Side-chain substitutions in a minibinder against a Chloroflexota sulfurase

The target was a sulfurase from Chloroflexota, possibly a single domain of it: MADQGRVISISMSATGGIPKYTQESIAVGAEGVEGDHHAGPINKHKKTGDPEPNHRQVTVVSEEVVQDLNARLGIDIKPGDLAENVLVGGLGDLTQFEAGDRLELGGDVVLEVTGHNRPCDLIRKYHPDLVEEIAGKRGLATVVAATGTVRVGDACIAIKGESTSD

The starting design was a 74-residue minibinder: MRRLSRRQEREFRRETRAAARRFLETGDRREFDRKWEELFRVRGAFKSAMEQQRFVALAYIAARRQRRRERRRR

The two are predicted to dock like this:
Amino acid sequence: MADQGRVISISMSATGGIPKYTQESIAVGAEGVEGDHHAGPINKHKKTGDPEPNHRQVTVVSEEVVQDLNARLGIDIKPGDLAENVLVGGLGDLTQFEAGDRLELGGDVVLEVTGHNRPCDLIRKYHPDLVEEIAGKRGLATVVAATGTVRVGDACIAIKGESTSD
Amino acid sequence: MRRLSRRQEREFRRETRAAARRFLETGDRREFDRKWEELFRVRGAFKSAMEQQRFVALAYIAARRQRRRERRRR
């Protein structure tokens, strides 16, 4: 699998839900995408009980997965429609990533993978089977390891986590 | 090899919590942001970026909980 790809689109929204809206550039601060609803120290998806740290400051989705779903389901998922901050092409379906792996965007920004996102029911508005069809390929949850600015077209470089194969 | 001692880590945690509390009380986040930025420079104390982010998040959560308790008493 290739270890170099490109930023196809970048999106954010001040409100939760779908979609996020495309931007020419975004600032990635210590807490995530500046202006984005899901930036910050706390996981805003947890509505009840004790607050918990945010493990998904920046979300990343595969362009290849979106293209495949559009073709197979006869639909037109557009950049930002899956509430992703970064749509990446050239890295496959992203299933090869594990927690601790990193993505370098534009030479400055580094994201560290914390896990894979789970599909949410909101995307059923695009197709009733979409939750099931995207399962396992919904993209990556990440936290910020280095701040900076990301622009459409920036290189996206996969970096394997520091642990050896043990 | 560690870049911070346990004593230094406790002090840093305490300072971050105090900065988060002042942010929550005043709305001025500059001190808290400086502490958050310092975490990117203190790599030896944490095994991963998630652990670094968790450290600051937990300080923020603790400060928010304390502020809510104080507001209820007024």

The site combined target strands, including E112, T114 and V143 to A146, with loops carrying A30, E31, P41, I42 and P51 to P53. The binder met it with R29, W36 and F40 from its second helix and residues between A49 and I61 from its third. All structures and binding effects here were model predictions, and experiments might show otherwise. Each candidate was made from the template, the best design so far, and compared with it.

1. I61T was predicted to be severely damaging. The binder's I61 had rested against target I42, P51 and E52, but with threonine the complex could not be modelled reliably. A shorter, more polar side chain probably covered this largely nonpolar patch poorly.

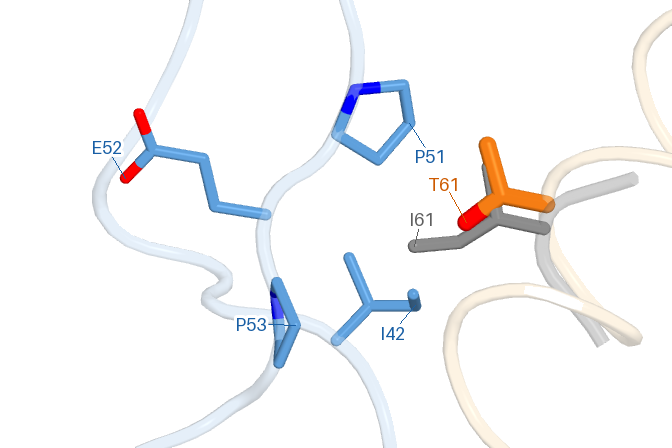
I61T near target I42, P51, E52 and P53, with the old side chain gray, the new one orange and target residues blue. Only one of the repeated predictions is pictured each time, with dashes for its possible hydrogen bonds; the discussion ignores those that don't recur across predictions.

2. A49F with L58F gave a much poorer predicted binder, with no dependable placement. Binder A49 had lain against target E112 and A145, its backbone hydrogen-bonded to E112, while L58 touched target P53. A ring may have crowded the alanine's space, though this pair could not separate the two effects.

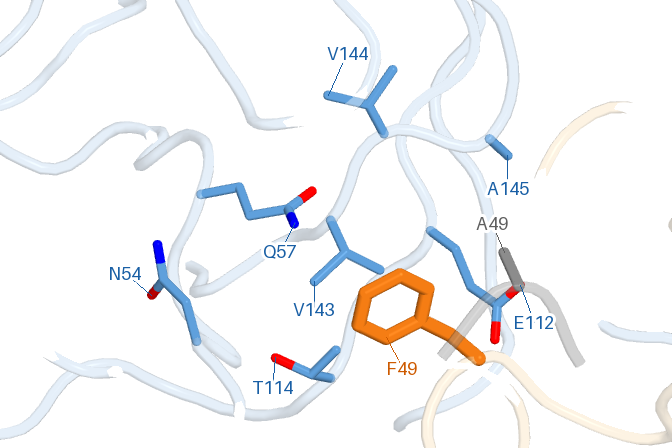
A49F beside target E112, V143, V144 and A145.

3. For A49V with Q53S, predicted affinity was far lower and the binding mode uncertain. Binder Q53 had hydrogen-bonded to target Q57 and the backbones of A30 and V144. Serine was probably too short to span these partners, and valine added bulk at position 49; either could have been responsible.

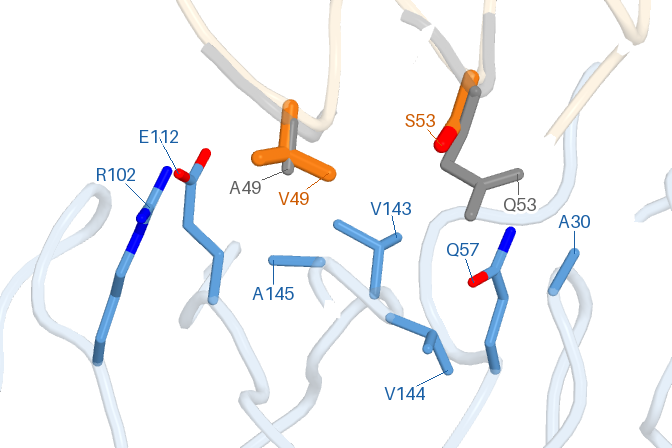
A49V and Q53S among target A30, Q57, E112, V144 and A145.

4. The candidate carrying M50L and Q52L was expected to be a stronger binder, and became the template. Like methionine, L50 nestled against target H55, T114 and V143 and kept a backbone hydrogen bond to E112. Binder position 52 made no lasting contact before or after. The unchanged contacts did not explain the gain, and neither substitution could be credited alone.

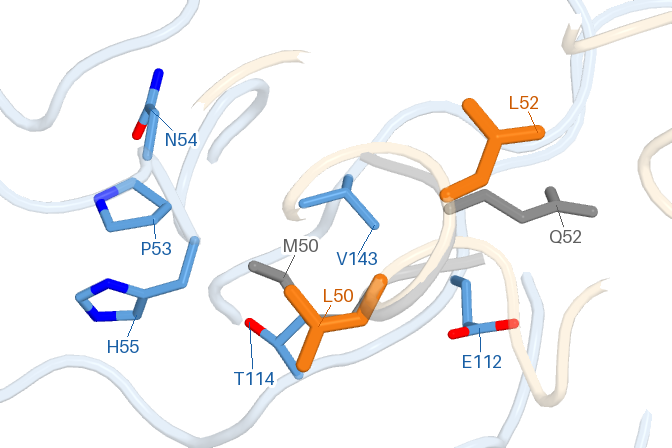
M50L and Q52L with target H55, E112, T114 and V143.

5. The predicted effect of R54E was negative. The glutamate kept the arginine's contact with target P53 and even added packing and a hydrogen bond with H55. The charge reversal may have outweighed these, since the adjoining target loop carried acidic D50 and E52.

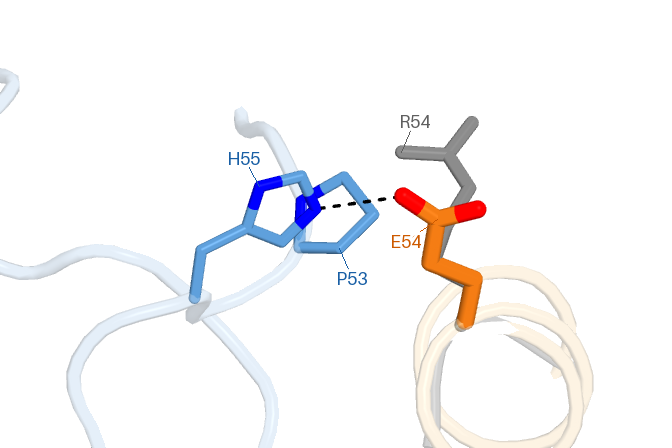
R54E next to target P53 and H55.

6. A57I made a far weaker predicted binder that had no well-defined position on the target. The binder's alanine had fitted against target P41 and P53. These rigid proline rings probably left too little room for a branched side chain.

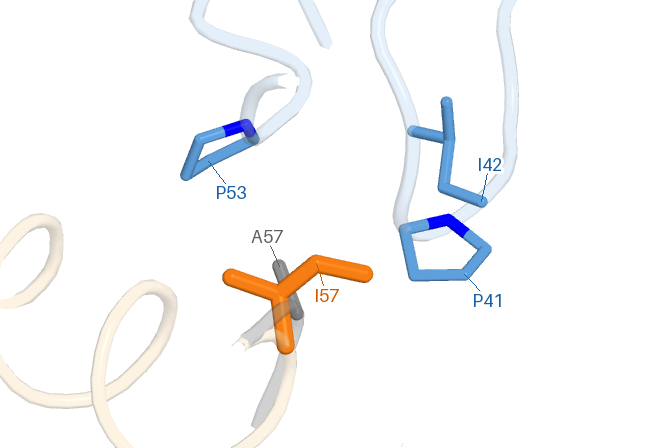
A57I facing target P41, I42 and P53.

7. R64Q left predicted affinity essentially unchanged, and the template was kept. The arginine had only grazed target I42, and the glutamine brushed I42 and P51. Neither polar side chain appeared to contribute much.

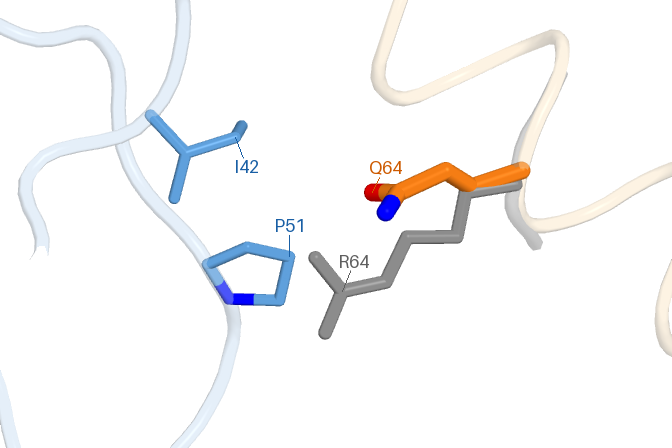
R64Q near target I42 and P51.

8. L58F alone was predicted to be tolerated, without displacing the template. Phenylalanine leaned on target P53 as leucine had, although binder I61 lost its contact with that proline. In hindsight, this pointed to A49F as the likelier problem in candidate 2.

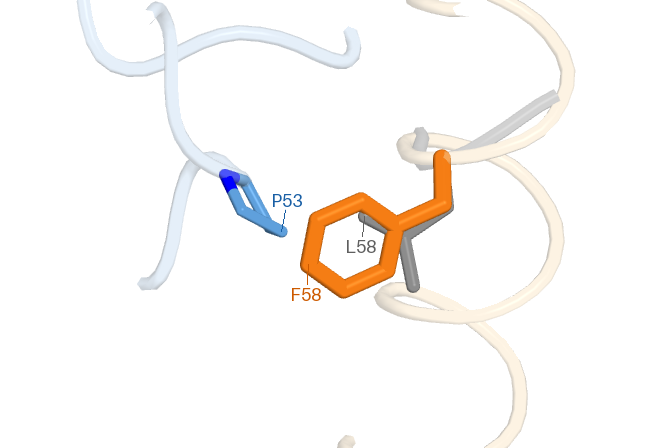
L58F beside target P53.

9. With Q53Y, predicted affinity fell sharply and no trustworthy complex emerged. The glutamine's amide could both donate and accept hydrogen bonds among target A30, Q57 and V144. A bulky ring tipped by one hydroxyl was unlikely to reproduce that network.

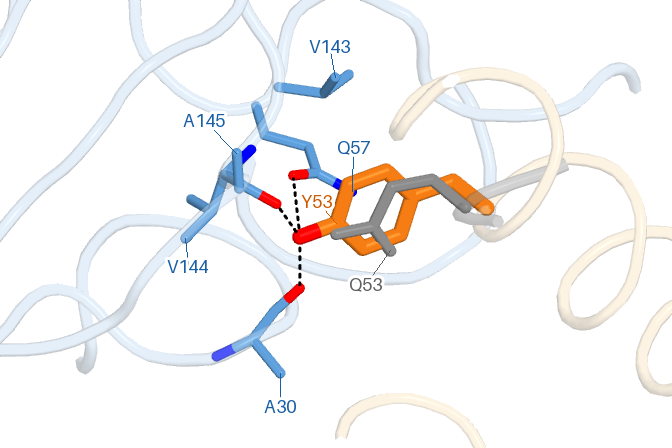
Q53Y among target A30, Q57, V143, V144 and A145.

10. R29P had a strongly negative predicted effect, leaving the binder's placement unresolved. It removed the arginine that formed a salt bridge with target E31. Proline may also have distorted the second helix.

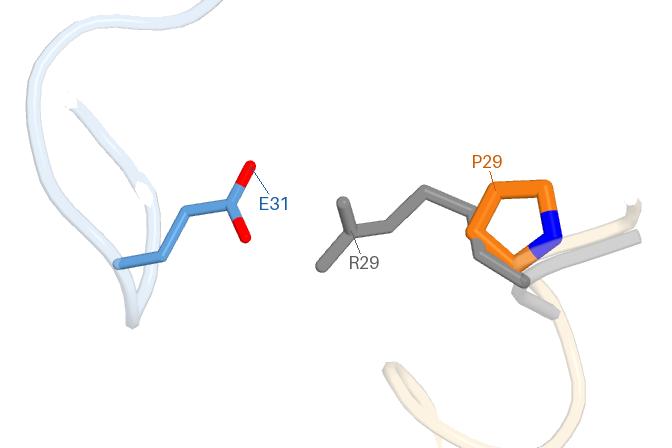
R29P near target E31, with the variant overlaid on the template's pose.

11. R29V combined with L58F was expected to be a much weaker binder, and its docking was uncertain. L58F had been neutral alone and kept its contact with target P53, so the likelier cause was valine's inability to pair with target E31.

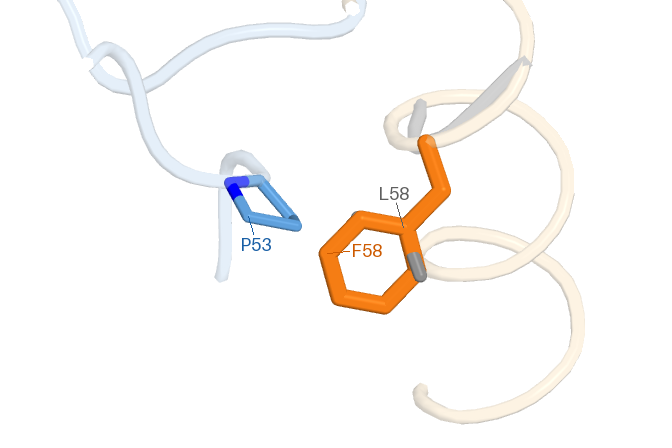
L58F beside target P53, with the variant overlaid on the template's pose.

12. A49W was predicted to be highly damaging, with no reliable bound arrangement. Tryptophan probably could not fit where alanine had approached target E112 and A145 closely enough for a backbone hydrogen bond. This substitution on its own supported the crowding suspected with phenylalanine and valine.

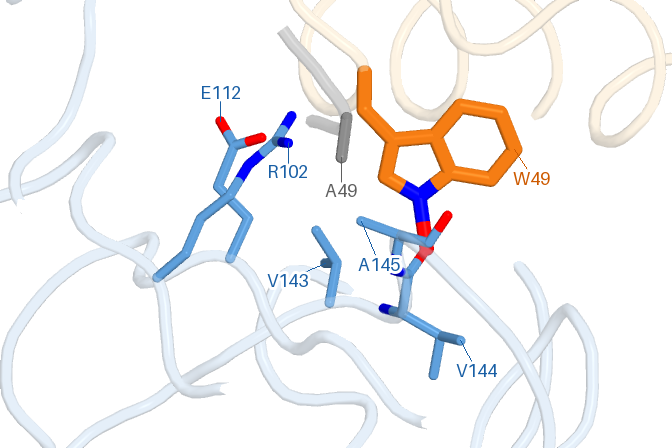
A49W amid target R102, E112, V143, V144 and A145.

13. F40K together with Q53Y produced a far poorer predicted binder that could not be placed with confidence. Binder F40 had covered target A30, V144 and A145, a nonpolar surface ill suited to a charge. However, Q53Y had been very damaging by itself, so the lysine's own effect remained unknown.

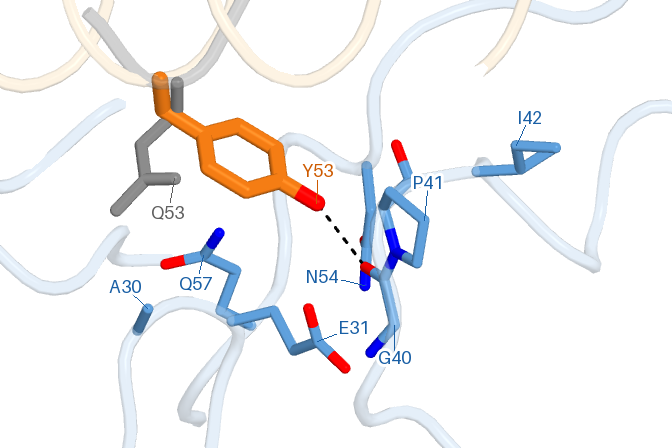
Q53Y with target A30, E31, P41 and Q57.

14. Predicted affinity was much lower for R29F with W36Y, and the modelled complex was unreliable. Phenylalanine could not form the salt bridge to target E31, and tyrosine offered a smaller ring where W36 had covered target A30, E31 and P41. Their shares of the loss could not be separated.

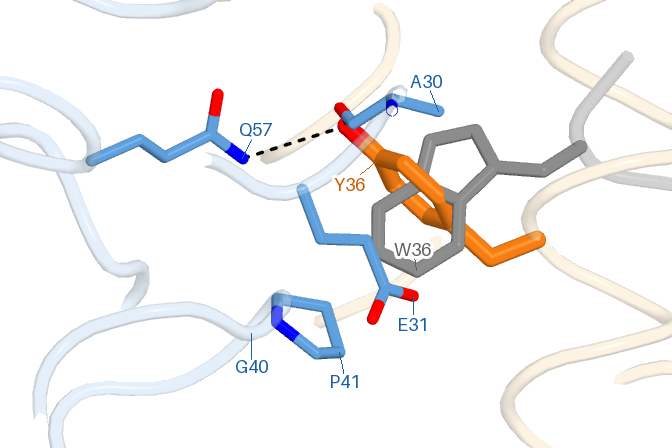
W36Y near target A30, E31, G40 and P41.

15. R29M had a large negative predicted effect. Methionine made only glancing contact with target E31 in place of the salt bridge, and binder I61 lost its contact with target P53. Since methionine is long, flexible and comfortable in helices, the missing charge was the simplest explanation, and it fitted every substitution tried here.

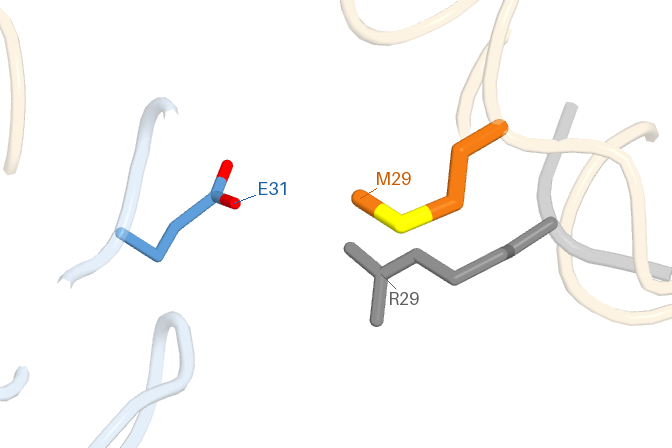
R29M opposite target E31.

16. R64W was predicted to be advantageous, and this candidate became the template. Whereas arginine had skimmed target I42, tryptophan lay against target D50 and P51. Binder R65 also gained a salt bridge to D50, and R54 gained packing and a hydrogen bond with target H55. The broad ring may have settled the helix against this loop in a way that arginine and glutamine could not.

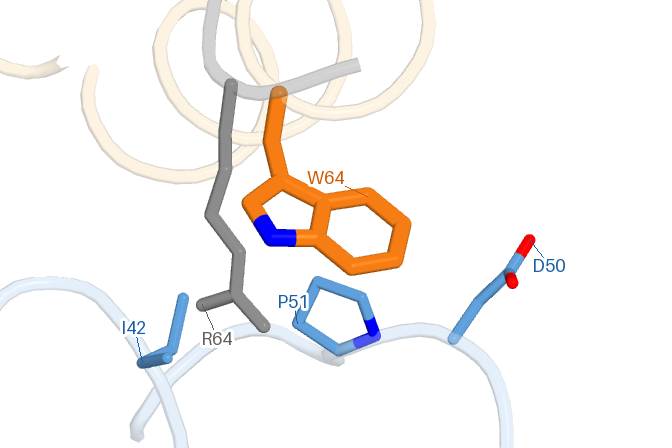
R64W near target I42, D50 and P51.

The best design carried M50L, Q52L and R64W, and was a far better predicted binder than the starting design: MRRLSRRQEREFRRETRAAARRFLETGDRREFDRKWEELFRVRGAFKSALELQRFVALAYIAAWRQRRRERRRR

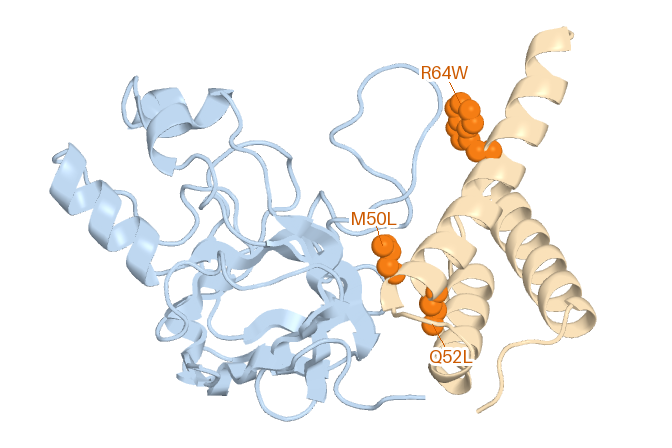
The whole final complex, with the target pale blue, the binder pale orange and side chains that differ from the start as orange spheres.

Against this target, the predictions favored a small residue at binder positions 49 and 57, glutamine at 53 to link target A30, Q57 and V144, and arginine at 29 to pair with target E31. They also favored nonpolar cover along the third helix: isoleucine at 61 over target I42 and P51 to P53, and tryptophan at 64 against target D50 and P51. Leucines at binder 50 and 52 helped as a pair, and position 58 accepted leucine or phenylalanine.

The binder's W36, F40 and Y60 supplied further packing, though none was tested alone. Its R65 and R68 formed salt bridges with target D50 in the final model, while its D33 sat near the like-charged target E31 and was never varied.

The predictions argued against bulk at binder 49 or 57, replacing Q53, removing the charge at 29, glutamate at 54, and a small polar residue at 61. The one isolated gain came at the edge of the interface, where a large aromatic side chain replaced one that had made little contact.